The site on ArsR, a DNA-binding transcriptional repressor from Methanothrix, poses a problem of mixed chemistry. Acidic side chains sit among hydrophobic patches, a short loop exposes backbone, and serines line an adjoining helix. A binder has to cover the greasy parts without stranding the polar groups.

Target sequence: MINIVRILIPYHRLIAIGLYRYRILHVHDMAQKSVSDLRIKILRALSDPTRLELLEYLSGGERCVCEILPAFQRSQSTISKHLNILYEADILERKIEGKRTIYRIKDSQVFDLICMVDSIALKQISELSNAGKLLERSLNNRR

The starting design was a 76-residue minibinder with two helices facing the site: MSPLAARLSFLRRRVAMLGPALREVRRNYDDSDDDDDGDDDHHHQLGRIARSLERMYRRARRYLAETLRRDAAALA

Every structure and effect described here was computed from a prediction of the complex, and none was measured.

## Variant 1: L11F+R59V

Binder L11 only grazed target E56 and S59, while binder R59 formed salt bridges with target E53 and E56. Once L11F+R59V was introduced, the predicted interaction weakened sharply. No reliable pose emerged. Removing a positive charge from an acidic patch may have hurt, but so may the bulky ring.

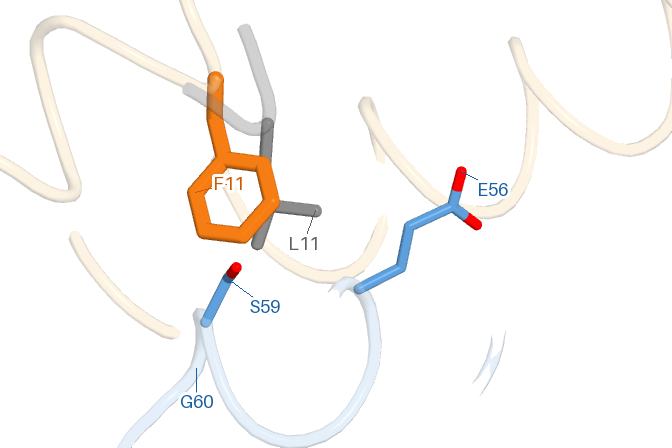
L11F near target E56, S59 and G60, with the old side chain gray, the new one orange and target residues blue. The close-ups each come from a single predicted structure, whose polar contacts are dashed; the text goes by what most predictions agree on, which may be fewer bonds.

## Variant 2: E24Y+R59K

Binder E24 hydrogen-bonded to target S126 and N130, far along the interface from the salt bridges of binder R59. Swapped into the parent, these mutations severely impaired predicted binding. The binder could not be placed with confidence. Lysine preserved the charge, so either arginine's shape mattered or tyrosine was a poor substitute for the carboxylate.

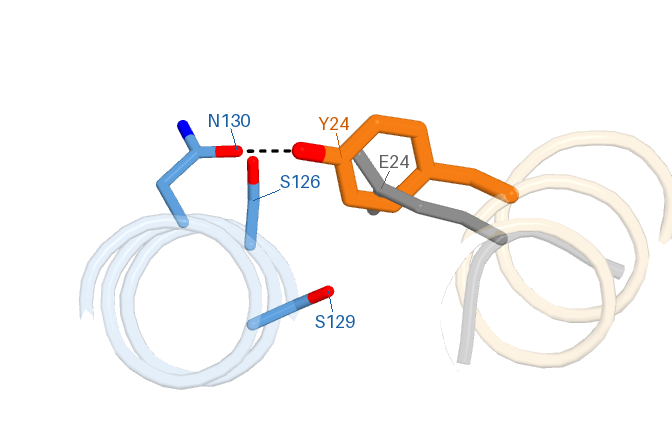
E24Y with target S126, S129 and N130.

## Variant 3: A60Y

Binder A60 lay just within reach of target E56. The mutation was a downgrade to predicted binding. Tyrosine packed against E56 and hydrogen-bonded to it, but binder R59 lost its salt bridge to target E53, and contacts shifted along the first helix. The ring may have crowded an already well-attended glutamate.

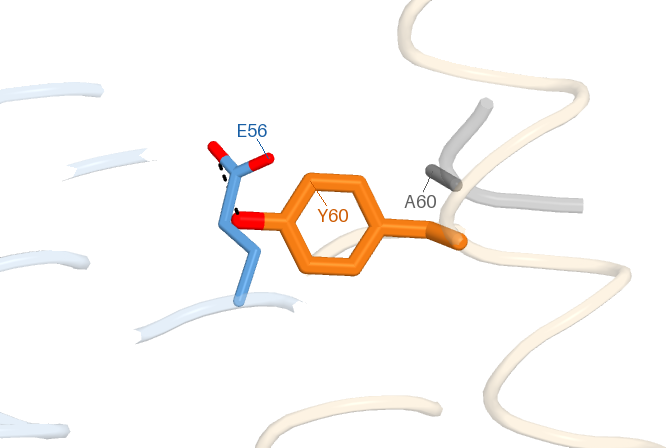
A60Y with target E56.

## Variant 4: D35T+R70E

Binder D35, in the loop, sat near the like charge of target E136. Binder R70 formed a salt bridge with target E67 but also pressed against the positive target R63. With both mutations in, the modelled interaction strengthened, and this variant became the parent. T35 rested against E136, while E70 merely brushed target G60. Each mutation removed a like-charge pairing, a plausible benefit, though their contributions could not be separated.

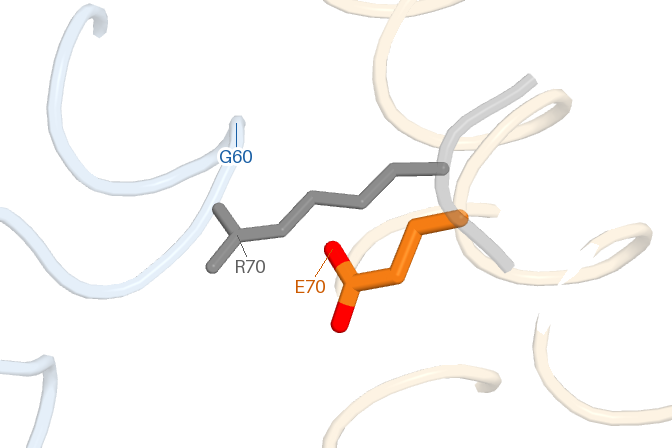
R70E with target G60, the old binder laid onto the new pose.

## Variant 5: L11R

In the new parent, binder L11 lay against target S59. Replacing it boosted predicted binding, and R11 was carried forward. The arginine hydrogen-bonded to target S59 and to the backbone of target E56 and Y57, and binder R59 regained its bridge to target E53. Carbonyls near the end of a helix often lack partners, and a guanidinium group probably served them as leucine could not.

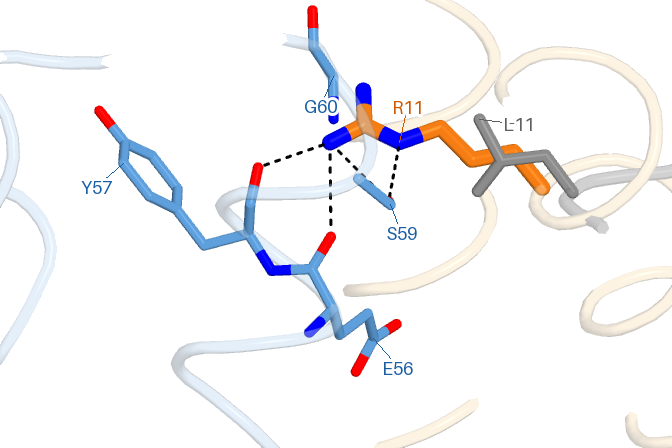
L11R with target E56, Y57, S59 and G60.

## Variant 6: T35R+L46T

Binder T35 now barely reached target E136, and binder L46 packed against target S129. The pair was a step down in predicted binding. R35 made no salt bridge with E136, and the shorter T46 almost lost S129. Packing was probably given up for little return, although neither mutation was tried alone.

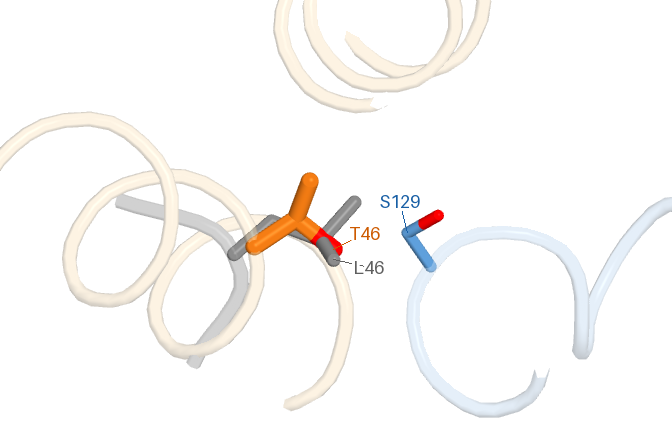
L46T with target S129.

## Variant 7: Y63N

Binder Y63 lay across target E56 and Y57. Once asparagine was introduced, the predicted interaction weakened. N63 hardly reached E56 and lost Y57, and the bridge from binder R59 to target E53 disappeared. The ring apparently supplied a broad packing surface that a small amide could not.

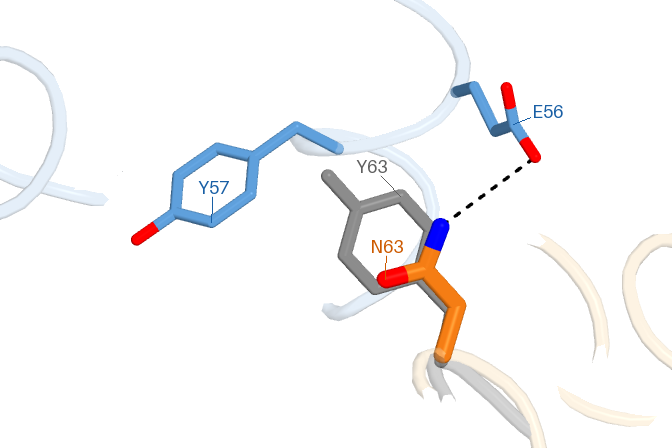
Y63N with target E56 and Y57.

## Variant 8: R7G+E70R

Binder R7 lay along target S59, G60 and G61, hydrogen-bonding to the G60 backbone. Binder E70 had by now formed a salt bridge with target R63. Together the mutations improved predicted binding, giving a new parent. G7 made little contact, but R70 took over bonding to the G60 backbone, despite the nearby charge of R63. With binder R11 present, this loop may have been better approached from position 70 than from 7, though the contacts do not fully explain the gain.

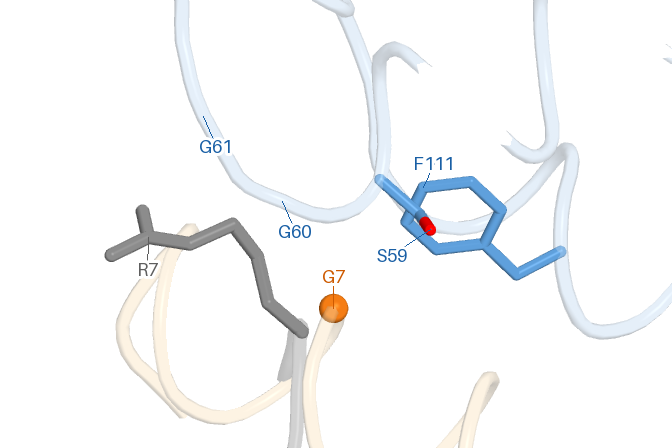
R7G with target S59, G60, G61 and F111.

## Variant 9: G7K+R70E

Binder G7 skimmed target S59 and F111, and binder R70 bonded to the backbone of target G60. The combination was a downgrade to computed binding. K7 picked up the G60 bond and E70 paired with target R63, but binder F10 lost contact with target I114. A long residue at 7 may have nudged the helix off the hydrophobic patch, although the mutation at 70 could equally have been responsible.

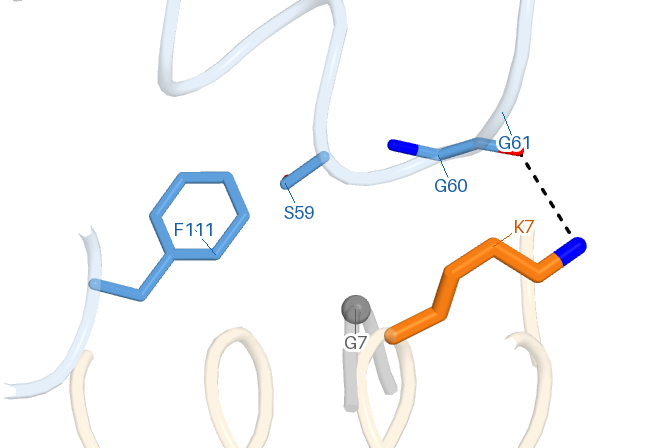
G7K with target S59, G60, G61 and F111.

## Variant 10: G7R+R11L

Binder G7 offered little contact, whereas binder R11 bonded to target E56, Y57 and S59. Once both starting residues were restored, the predicted interaction weakened greatly. R7 bonded to the S59 backbone, but L11 merely packed on S59, and binder F10 and R14 stopped packing against E56. Arginine at 7 seemed unable to stand in for arginine at 11.

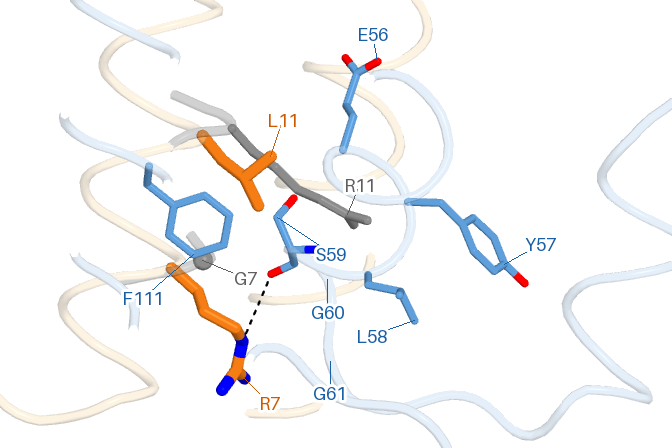
G7R+R11L with the target segment E56 to G61, and target F111.

## Variant 11: G7R+R11M

Here methionine replaced binder R11 and its hydrogen bonds, while arginine again replaced the nearly contact-free binder G7. The change impaired predicted binding, though less severely than the leucine version. M11 lay against target S59 and G60, and binder R14 kept its packing on target E56. A flexible chain perhaps fitted better than a branched one, but it could not donate arginine's hydrogen bonds.

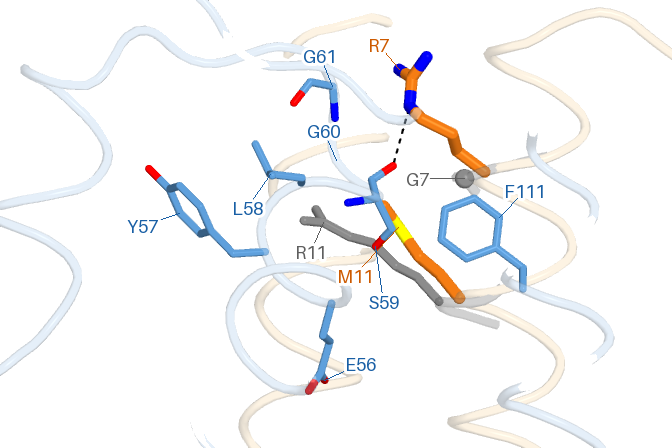
G7R+R11M with the target segment E56 to G61, and target F111.

## Variant 12: F10W+E24D

Binder F10 nestled among target E56, S59, F111, I114 and C115, and binder E24 bonded to target S126 and N130. Conservative as they looked, the mutations lowered predicted binding. W10 lost C115, and D24 lost its hydrogen bonds. Aspartate was probably too short, and the indole may also have fitted less well.

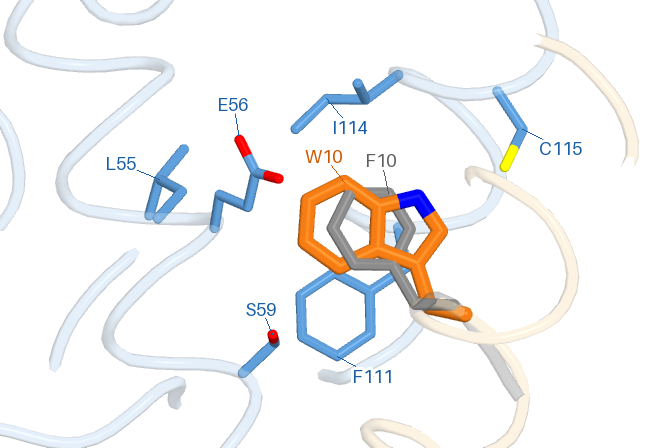
F10W with target L55, E56, S59, F111, I114 and C115.

## Variant 13: V25K

Binder V25 made only glancing contact with target I125 and S129. Once lysine was introduced, the predicted interaction weakened drastically. There was no trustworthy pose to inspect, but a long, charged side chain may have been hard to accommodate beside the isoleucine.

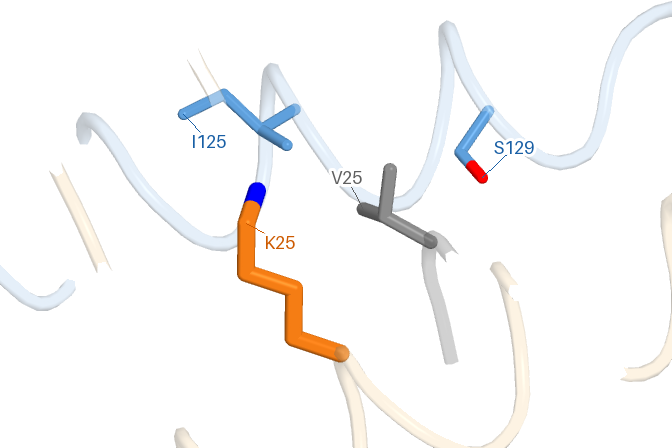
V25K with target I125 and S129, the variant laid onto the earlier design's pose.

## Variant 14: E24M+Y63K

This variant replaced binder E24, the partner of target S126 and N130, and binder Y63, which covered target E56 and Y57. In the parent's background, the change heavily impaired modelled binding. M24 touched target S126 and S129 without hydrogen bonding, and K63 reached E56 but not Y57. Losses at both ends of the interface probably added up.

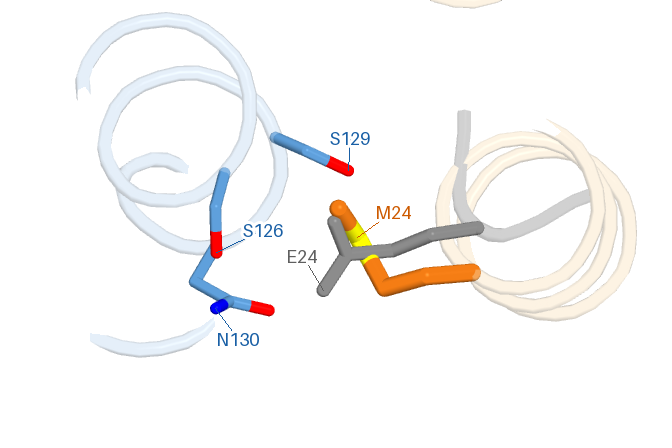
E24M with target S126, S129 and N130.

## Variant 15: R11P+Q45R

Binder R11 held the backbone of target E56 and Y57, and binder Q45 rested on target L128. The pair was a major downgrade to predicted binding. R45 kept the L128 contact, whereas P11 scarcely touched target S59. Proline was the likelier cause, since it removed the hydrogen bonds and tends to distort helices.

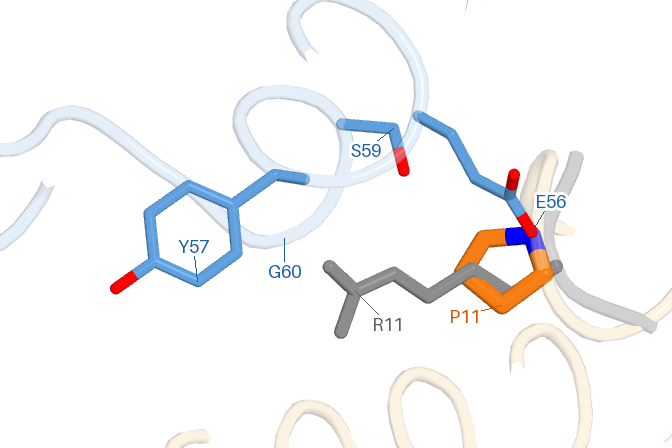
R11P with target E56, Y57, S59 and G60.

## Variant 16: A60F

Binder A60 sat at the fringe of target E56. With phenylalanine there, the predicted interaction weakened. The ring packed against E56, while binder R59 stopped doing so. As with tyrosine, an aromatic at 60 seemed to gain contact at its neighbour's expense.

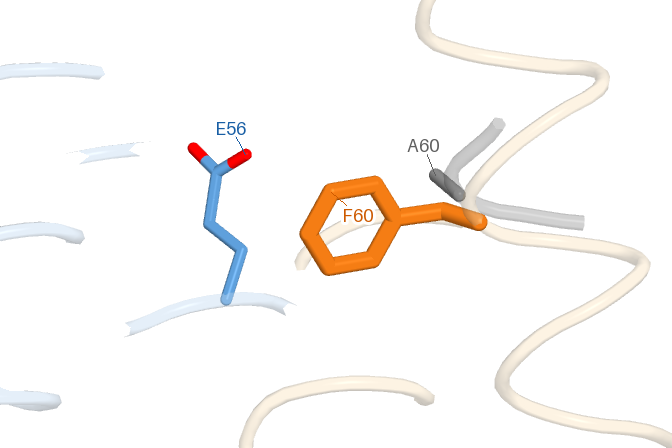
A60F with target E56.

## Variant 17: G7H+R11L

Binder G7 lay lightly against target S59 and F111, a helical turn from binder R11 and its bonds to target E56, Y57 and S59. Swapping in both mutations greatly impaired predicted binding. H7 bonded to the S59 backbone, but L11 made only marginal contact, and binder R70 lost its bond to target G60. Again, a donor at 7 apparently failed to make up for losing R11.

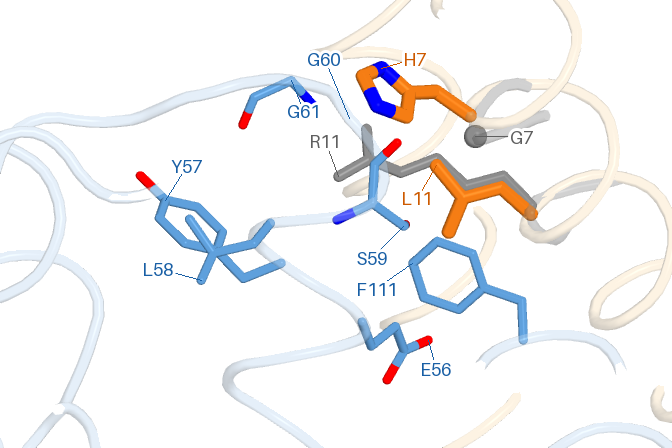
G7H+R11L with the target segment E56 to G61, and target F111.

## The final design

The best design was variant 8, which differed from the start by R7G+L11R+D35T, position 70 having returned to arginine. Its predicted binding was far better than the starting design's, and its interface was modelled with confidence.

Final sequence: MSPLAAGLSFRRRRVAMLGPALREVRRNYDDSDDTDDGDDDHHHQLGRIARSLERMYRRARRYLAETLRRDAAALA

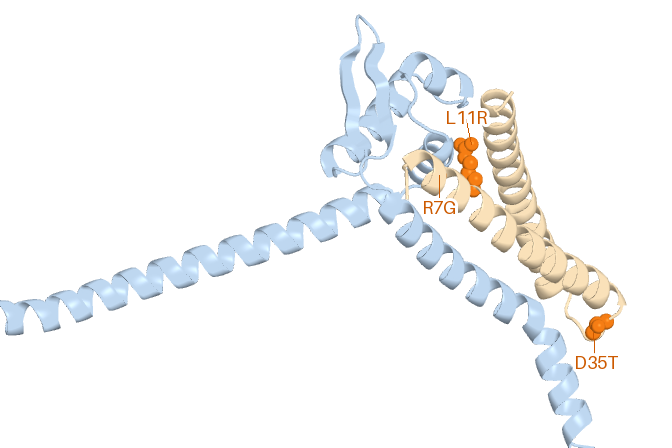
The final complex, with the target pale blue, the binder pale orange and side chains that differ from the start as orange spheres.

## What this target wants

The predictions favored arginine at binder position 11, donating hydrogen bonds to target S59 and the backbone of target E56 and Y57. Tyrosine at binder 63 was preferred for covering the latter pair. The best design also had phenylalanine at 10 on the patch around target F111, glutamate at 24 reaching target S126 and N130, and arginine at 59 by target E53 and E56, although these were only ever changed alongside other positions.

Binder R13, R14 and D31 supplied salt bridges to the target, N28 hydrogen bonds, and M17 and L18 packing, but none was varied. Glycine at binder 7 with arginine at 70, and threonine at 35, were favored only as parts of paired changes.

The predictions argued against aromatics at binder 60, lysine at 25, asparagine at 63 and nonpolar replacements for R11. Near target E56, added contact was not enough: the favored designs satisfied the exposed backbone while leaving the neighbouring side chains room.